# A nanobody against UPF0235 protein JO225_15270

The target is UPF0235 protein JO225_15270.

Target sequence: MTSRLEVLAKPGARAPGIIRRGDAVVVAVRERAVEGRANDALVRAVADWLGLAPSRVTLIRGESARRKLLMVDGIDEAELRARVAALREG

Starting nanobody, numbered sequentially along the chain: QVQLVESGGGVVQPGRSLRLSCAASGSVSSIVLQGWYRQAPGKQRELVASIVSSSGKTNYADSVKGRFTISRDNSKNTMYLQMNSLKPEDTAVYYCYAILEIDSDTWPPDLEQYWGQGTQVTVSS

Predicted structure:
């Protein structure tokens, strides 16, 4: 079962982490947006957050944009919404 | 919509190779993600490998990394899974799948998932 997740990327951050800003999920990574490094780190961070292997999280849209669309395998949409709602507001 | 047809499955001895094919027809230009799942008897389907249409980025399950390779031939609208060094634990029905972007006028776009009928791979001595 595969669910979609929209995130906002913050590459090159001093304080990495995943927070909620309203309904938006913000993923901050230390890696800069060079040669896909930030995207790889973002995928790993989301997978770690959700308790999934990295191969279960796939970036399908927004490779060069802050707004990114991910496919998540192994969590249904209701559970994903609950996980997002549990994130710290920032 | 798309139609997906798998082929190439069979019975092989451990250590041998197989190449699976997935031919796609229909709205193939709408595919944004495609790949392979497998399901062993009594187990849930698990992701094996995937490839992103826009970037060509590939993903593999840890259990197949270094042994399996996903690829595409766009001239034939066919995706392949090269399976080397096969083990008995690779025995499963293998399904190709595709995610299509339906009506990209909105963000986030509507997505639909399509499946093939499956092809059996059996690795046994």
């Amino acid at each position: 079962m595969t669910s979609r997740l929209e995130v906002l990327a913050k590459p090159g951050a001093r304080a990495p982490g995943i927070i909620r800003r309203g309904d938006a999920v913000v993923v901050a990574v230390r890696e800069r947006a060079v040669e896909g490094r930030a995207n790889d780190a973002l995928v790993r961070a989301v997978a770690d957050w959700l308790g999934l292997a990295p191969s279960r999280v796939t970036l399908i849209r927004g490779e060069s944009a802050r707004r990114k669309l991910l496919m998540v395998d192994g969590i249904d949409e209701a559970e994903l919404r609950a996980r997002v709602a549990a994130l710290r507001e920032g | 919509q798309v139609q997906l047809v798998e082929s190439g499955g069979g019975v092989v001895q451990p250590g041998r190779s197989l190449r699976l094919s997935c031919a796609a027809s229909g709205s193939v230009s709408s595919i944004v993600l495609q790949g392979w799942y497998r399901q062993a008897p009594g187990k849930q389907r698990e992701l094996v490998a995937s490839i992103v249409s826009s970037s060509g980025k590939t993903n593999y399950a840890d259990s197949v990394k270094g042994r399996f390779t996903i690829s595409r031939d766009n001239s034939k609208n066919t995706m392949y899974l090269q399976m080397n060094s096969l083990k008995p634990e690779d025995t499963a029905v293998y399904y190709c799948y595709a995610i299509l972007e339906i009506d990209s006028d909105t963000w986030p776009p509507d997505l639909e998932q399509y499946w093939g009928q499956g092809t059996q791979v059996t690795v046994s001595s």

Every structure and binding outcome here comes from computation, not from experiment.

## The binder's loops and the target's strands

Is it true that the N59S variant and the starting design bind about equally? No, the variant is predicted to bind better. In CDR2, the binder's N59 rests against S55 on a target helix, which the shorter serine only grazes. Meanwhile, in the framework, binder Y37 gains a hydrogen bond to target T2 and binder L47 settles against target D73. The smaller side chain may let the framework sit closer. This variant becomes the parent, the best design so far, on which further edits are made.

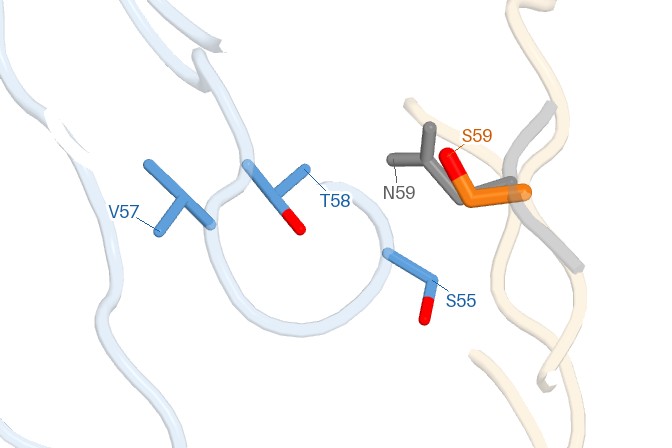
N59S beside target S55, V57 and T58, with the old side chain gray, the new one orange and target residues blue. Here and below, any dashes link polar atoms that lie close in one sampled model; a bond that most other predictions lack is treated as absent in the text.

Would L33M with L111R hurt binding? Yes, it is predicted to hurt badly, and the parent stays. The binder's L33, in CDR1, lies on the target's strand residues T58, I60 and M71, while its L111, in CDR3, lies against target R4 and M71. The variant has no reliable placement. Arginine would bring a positive charge beside R4, and methionine is more flexible than leucine, so either edit could be responsible.

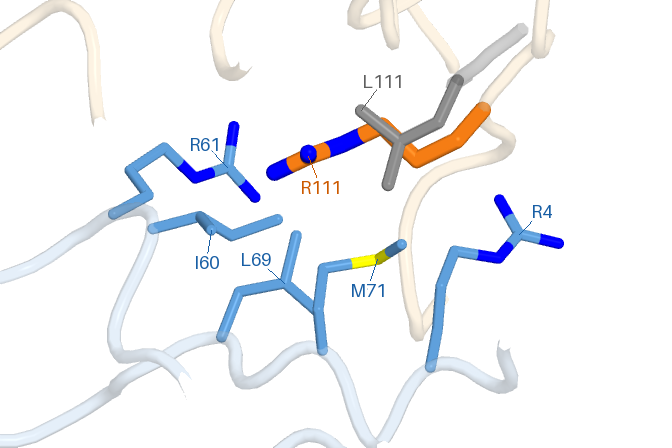
L111R with target R4, I60, R61, L69 and M71.

What should we expect from S55I with L111A? Binding is likely far weaker, so both are dropped. The binder's S55, in CDR2, only brushes E63 on a target loop, and no convincing complex emerges after the edits. Alanine would remove most of the leucine's cover over target R4 and M71, while isoleucine puts a greasy group near an acid. Their effects cannot be separated.

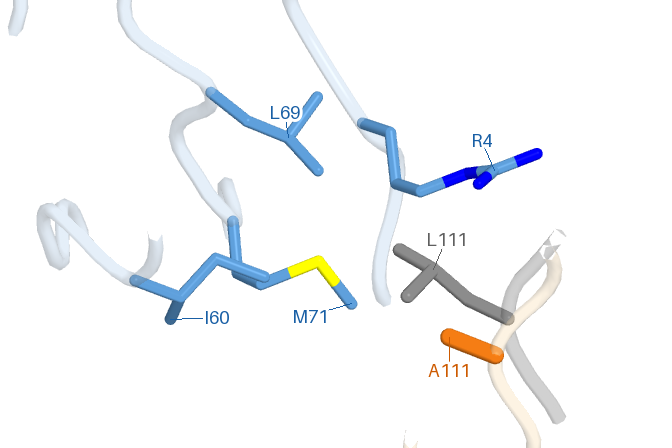
L111A with target R4, I60, L69 and M71.

True or false: D110E binds about as well as the parent? True, the prediction is about equal, and the parent is kept. Aspartate and glutamate at this CDR3 position both barely reach target R4. The edit preserves the charge, and the extra length finds no new partner.

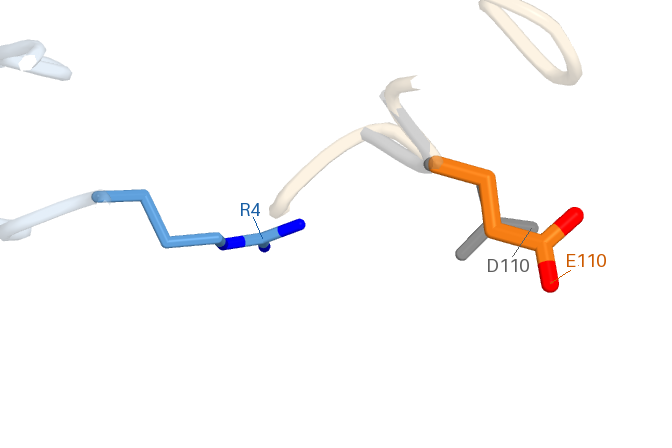
D110E beside target R4.

Would W107Q with L111Q weaken binding? Yes, a large loss is predicted, and neither is kept. The binder's W107, in CDR3, hydrogen-bonds to target E6 and lies against E6, R61, R67, K68 and L69. A broad ring suits the carbon stems of such long side chains. Glutamine can hydrogen-bond but offers much less nonpolar surface than tryptophan or leucine, which may be why this variant has no dependable fit.

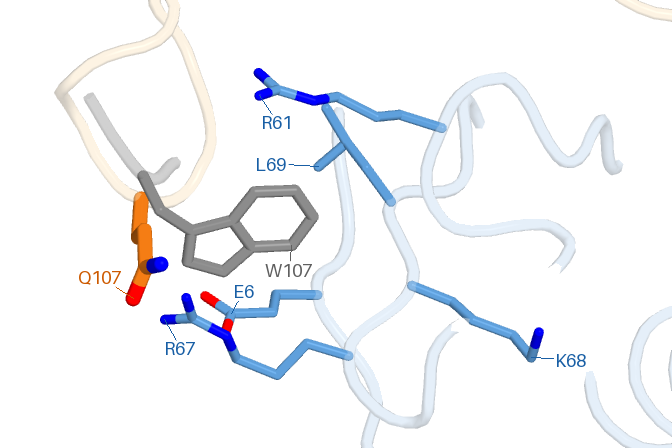
W107Q, laid onto the parent's pose, with target E6, R61, R67, K68 and L69.

## Around CDR1 and CDR2

How should V28T, Q34M and S59N together compare with the parent? They likely impair binding and are set aside. The binder's CDR1 positions 28 and 34 make no lasting target contact before or after. The restored asparagine presses on target S55 again, while binder Y37 loses its bond to target T2, L47 leaves target D73, and L33 leaves target M71. This mirrors the first variant and points toward position 59, though the CDR1 edits may contribute.

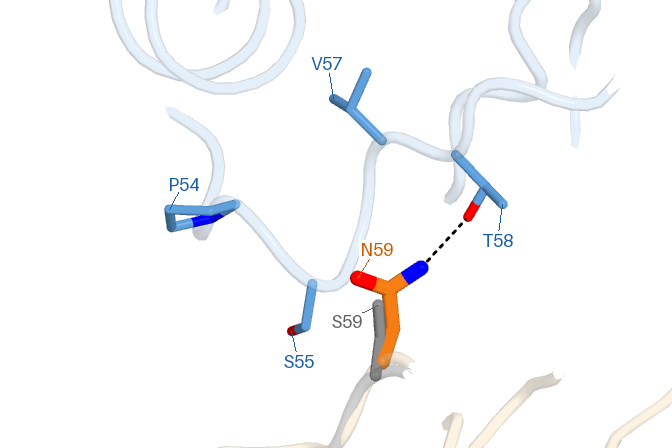
S59N with target P54, S55, V57 and T58.

Is it true that K57W with I99L leaves binding about the same? No, the variant is predicted to bind far worse, and the parent stands. The binder's K57, in CDR2, forms a salt bridge with D40 on a target helix, and its I99, in CDR3, just touches target M71. The variant cannot be placed with confidence. Tryptophan gives up the charge pairing and adds bulk, a plausible cause, but the reshaped side chain at 99 could also matter.

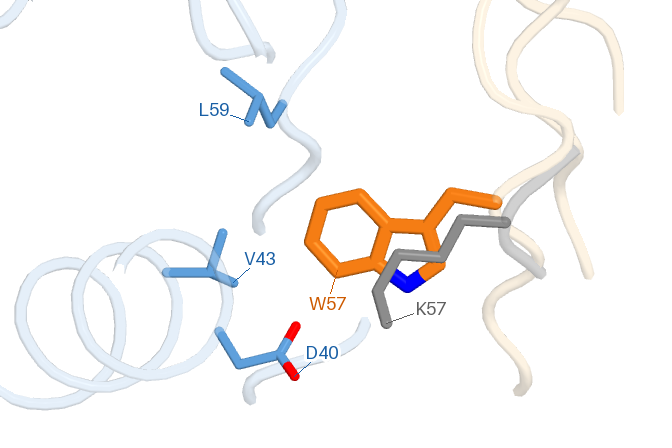
K57W with target D40, V43 and L59.

Would T58K with D103N hurt? No, it should help, according to the prediction, and both edits enter the parent. Neither binder position, 58 in CDR2 or 103 in CDR3, holds a steady target contact before or after, so contacts do not explain the gain. Both edits make the binder more positive, and either might alter a loop's preferred shape.

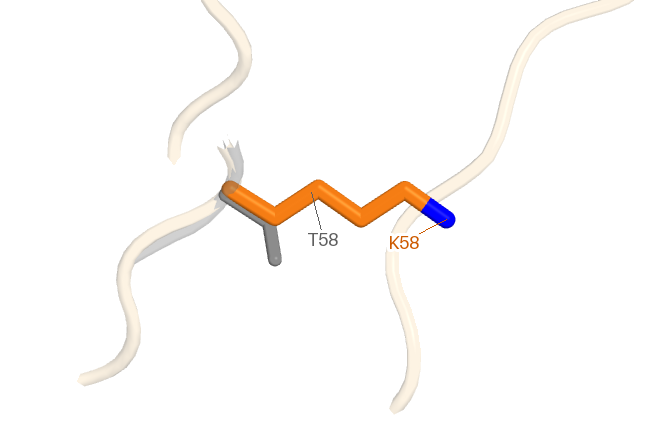
T58K, with no target residue close enough to be drawn.

What is the likely outcome of L33I with S55D? Binding is predicted to fall sharply, so the parent is unchanged. Binder S55 now rests against target E63, where aspartate would set one negative charge beside another. Isoleucine would change the shape that binder position 33 presents to target T58, I60 and M71. Either could account for the lack of a trustworthy complex.

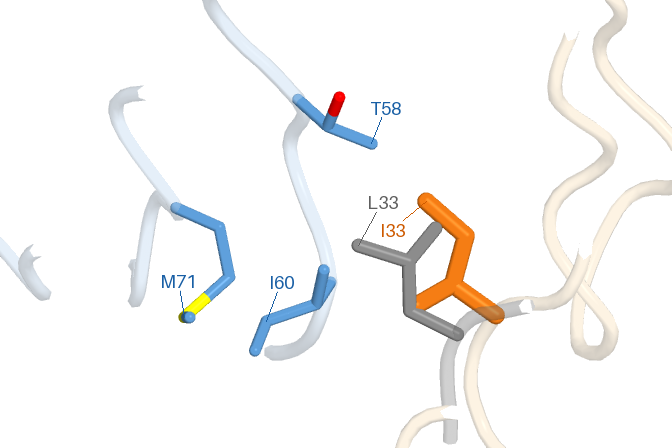
L33I with target T58, I60 and M71.

## CDR3 and the target's arginines

True or false: P108D binds about as well as the parent? False, it is predicted to bind far worse and is discarded. The binder's P108 sits against target R4. Aspartate might seem a natural partner for arginine, yet the variant finds no convincing position on the target. Proline restricts the backbone, and it may hold neighboring W107 and P109 in their binding arrangement.

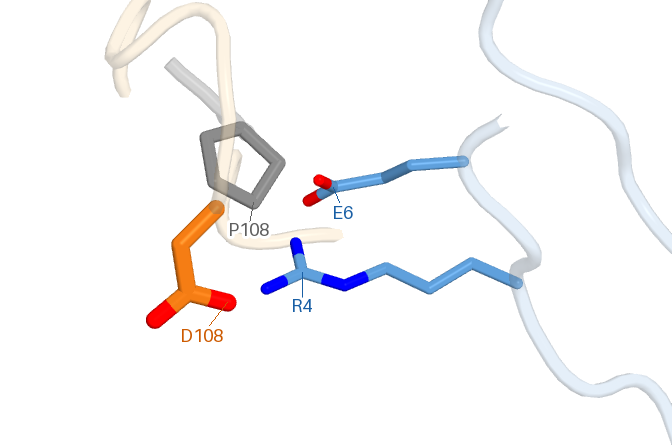
P108D, laid onto the parent's pose, with target R4 and E6.

Would L33V, S54Y and P108L together harm binding? Yes, severely in the prediction, and none is carried forward. Valine shortens the binder's reach toward target T58, I60 and M71. Tyrosine replaces a small CDR2 serine that hydrogen-bonds to target E63, and leucine removes the proline against target R4. With no reliable complex to inspect, the loss cannot be assigned to one edit.

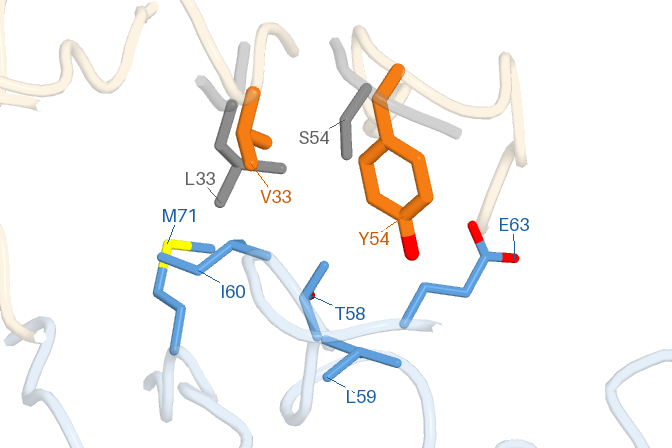
S54Y and L33V with target T58, L59, I60, E63 and M71.

And what should P108R do on its own? It likely impairs binding greatly, so the proline stays. Again the prediction cannot settle how the binder sits. Repulsion from target R4 is possible, but it would not explain the aspartate result. Since both charges fare poorly, as does the variant containing leucine, the simpler inference is that this position needs proline's shape and stiffness.

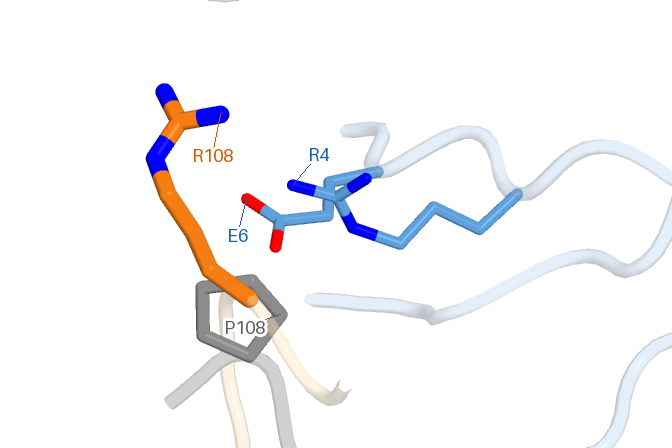
P108R with target R4 and E6.

Is it true that E101Q, D110E and Q113M together bind about like the parent? No, the variant is predicted to bind better, and all three CDR3 edits are carried forward. Binder position 101 trades its salt bridge with target R61 for a hydrogen bond. Positions 110 and 113 still only graze target R4 and T2, respectively. Binder I99 now rests on target M71, while W107 comes away from target R61 and L111 from target R4.

The loop seems to settle differently, and a salt bridge is evidently not required at 101. D110E alone made little difference earlier, which hints at the other edits without isolating either.

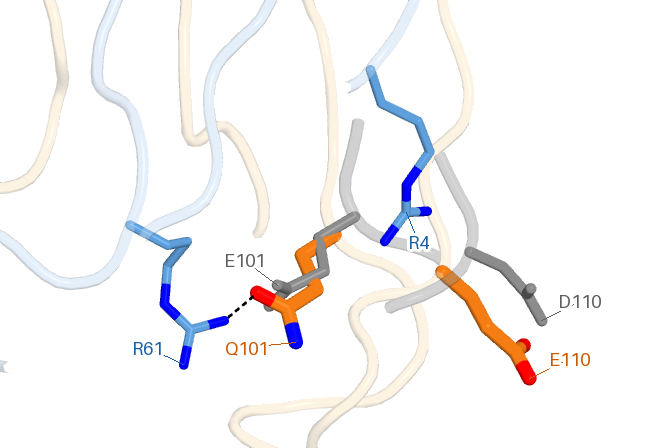
E101Q and D110E with target R4 and R61.

Would S59T, Q101E and D105Y hurt? Yes, they are predicted to hurt a great deal, and the parent is retained. Binder E101 restores the salt bridge to target R61, and L111 returns to target R4. Threonine at 59 touches target S55 as the parent's serine now does, but binder L47 loses target D73. In CDR3, D105 brushes target R61, whereas tyrosine makes no lasting contact. The cause is unresolved, but regaining a salt bridge does not guarantee a better prediction.

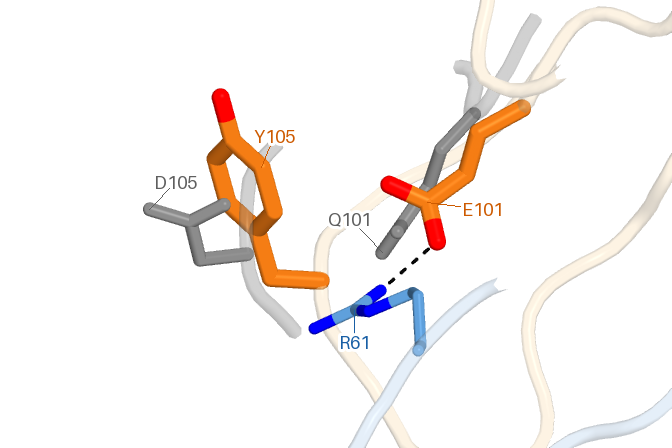
Q101E and D105Y beside target R61.

## The target's strands and helix

How should L33I alone compare with the parent? Binding is likely impaired, and leucine is kept. Isoleucine still touches target T58, I60 and M71, but binder S59 loses target S55 and binder W107 loses target L69. Isoleucine branches closer to the backbone, which may shift how the whole binder sits. This loss is milder than with L33I and S55D together, suggesting that the aspartate added harm, although the parents differ.

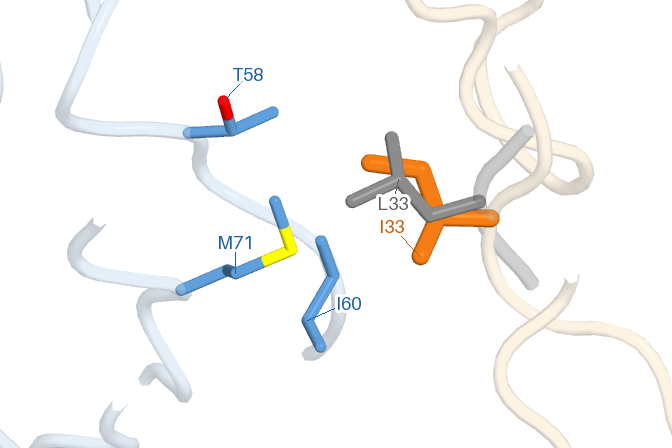
L33I on its own, with target T58, I60 and M71.

True or false: Q101Y with P109Y binds about as well as the parent? False, far weaker binding is predicted, and both are dropped. Binder Q101 hydrogen-bonds to target R61, while P109 rests on target L69 and makes a backbone hydrogen bond to target R4. The variant yields no dependable complex. The large rings may crowd the site, or losing proline may move the backbone out of register.

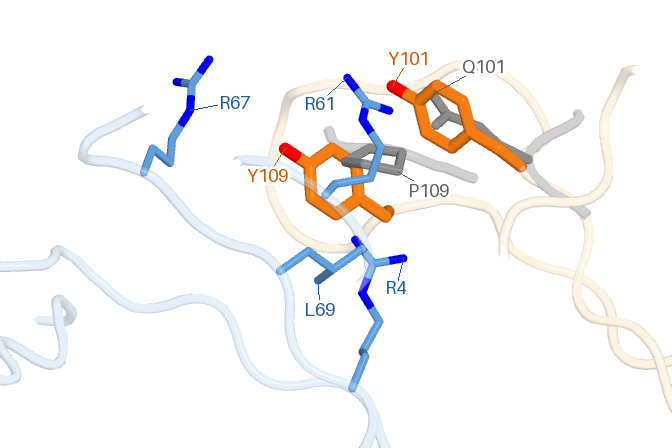
P109Y and Q101Y, laid onto the parent's pose, with target R4, R61, R67 and L69.

Would K57Y hurt binding? Yes, it is predicted to, and lysine stays. The binder's salt bridge to target D40 gives way to a glancing touch from tyrosine. Together with the variant containing K57W, this suggests that D40 is better met by a positive charge than by an aromatic ring.

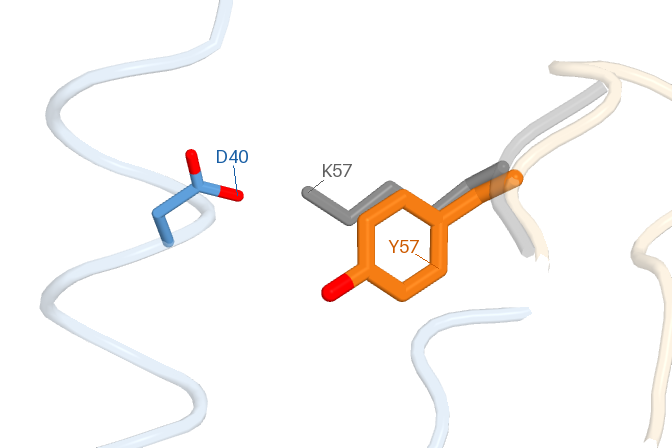
K57Y beside target D40.

## The whole interface

The best design carries T58K, N59S, E101Q, D103N, D110E and Q113M. It is predicted to bind far better than the start, with a confidently modelled interface.

Its sequence is: QVQLVESGGGVVQPGRSLRLSCAASGSVSSIVLQGWYRQAPGKQRELVASIVSSSGKKSYADSVKGRFTISRDNSKNTMYLQMNSLKPEDTAVYYCYAILQINSDTWPPELEMYWGQGTQVTVSS

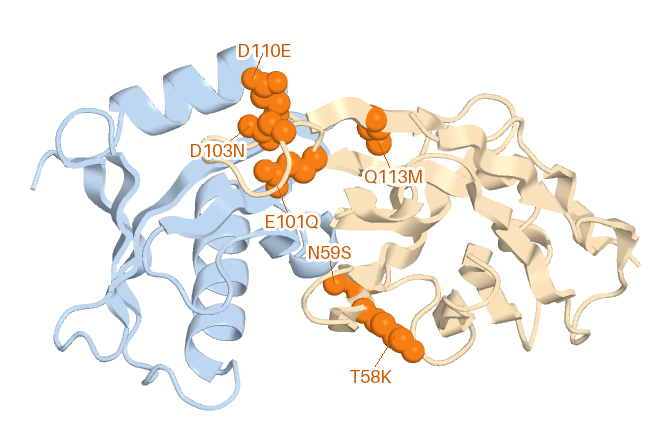
The final complex, with the target pale blue, the binder pale orange and side chains that differ from the start as orange spheres.

So what does this target want? The predictions favor nonpolar cover over its strands: binder L33 on T58, I60 and M71, binder I99 and L111 on M71, and the broad ring of binder W107 across E6, R67, K68 and L69. They favor prolines at binder positions 108 and 109, the latter bonding through its backbone to target R4.

Around that core, they favor lysine at binder 57 for target D40, small serines at 54 and 55 beside target E63, and neutral glutamine at 101 for target R61. Serine at 59 appears to help framework Y37 and L47 meet the target around T2 and D73.

The clearest things to avoid, each tested alone, are a charged replacement for P108, isoleucine at 33 and tyrosine at 57. The predictions also disfavor shrinking L111 or making it polar, replacing W107 or P109, and putting bulk or negative charge near target E63, though those lessons rest on combined edits.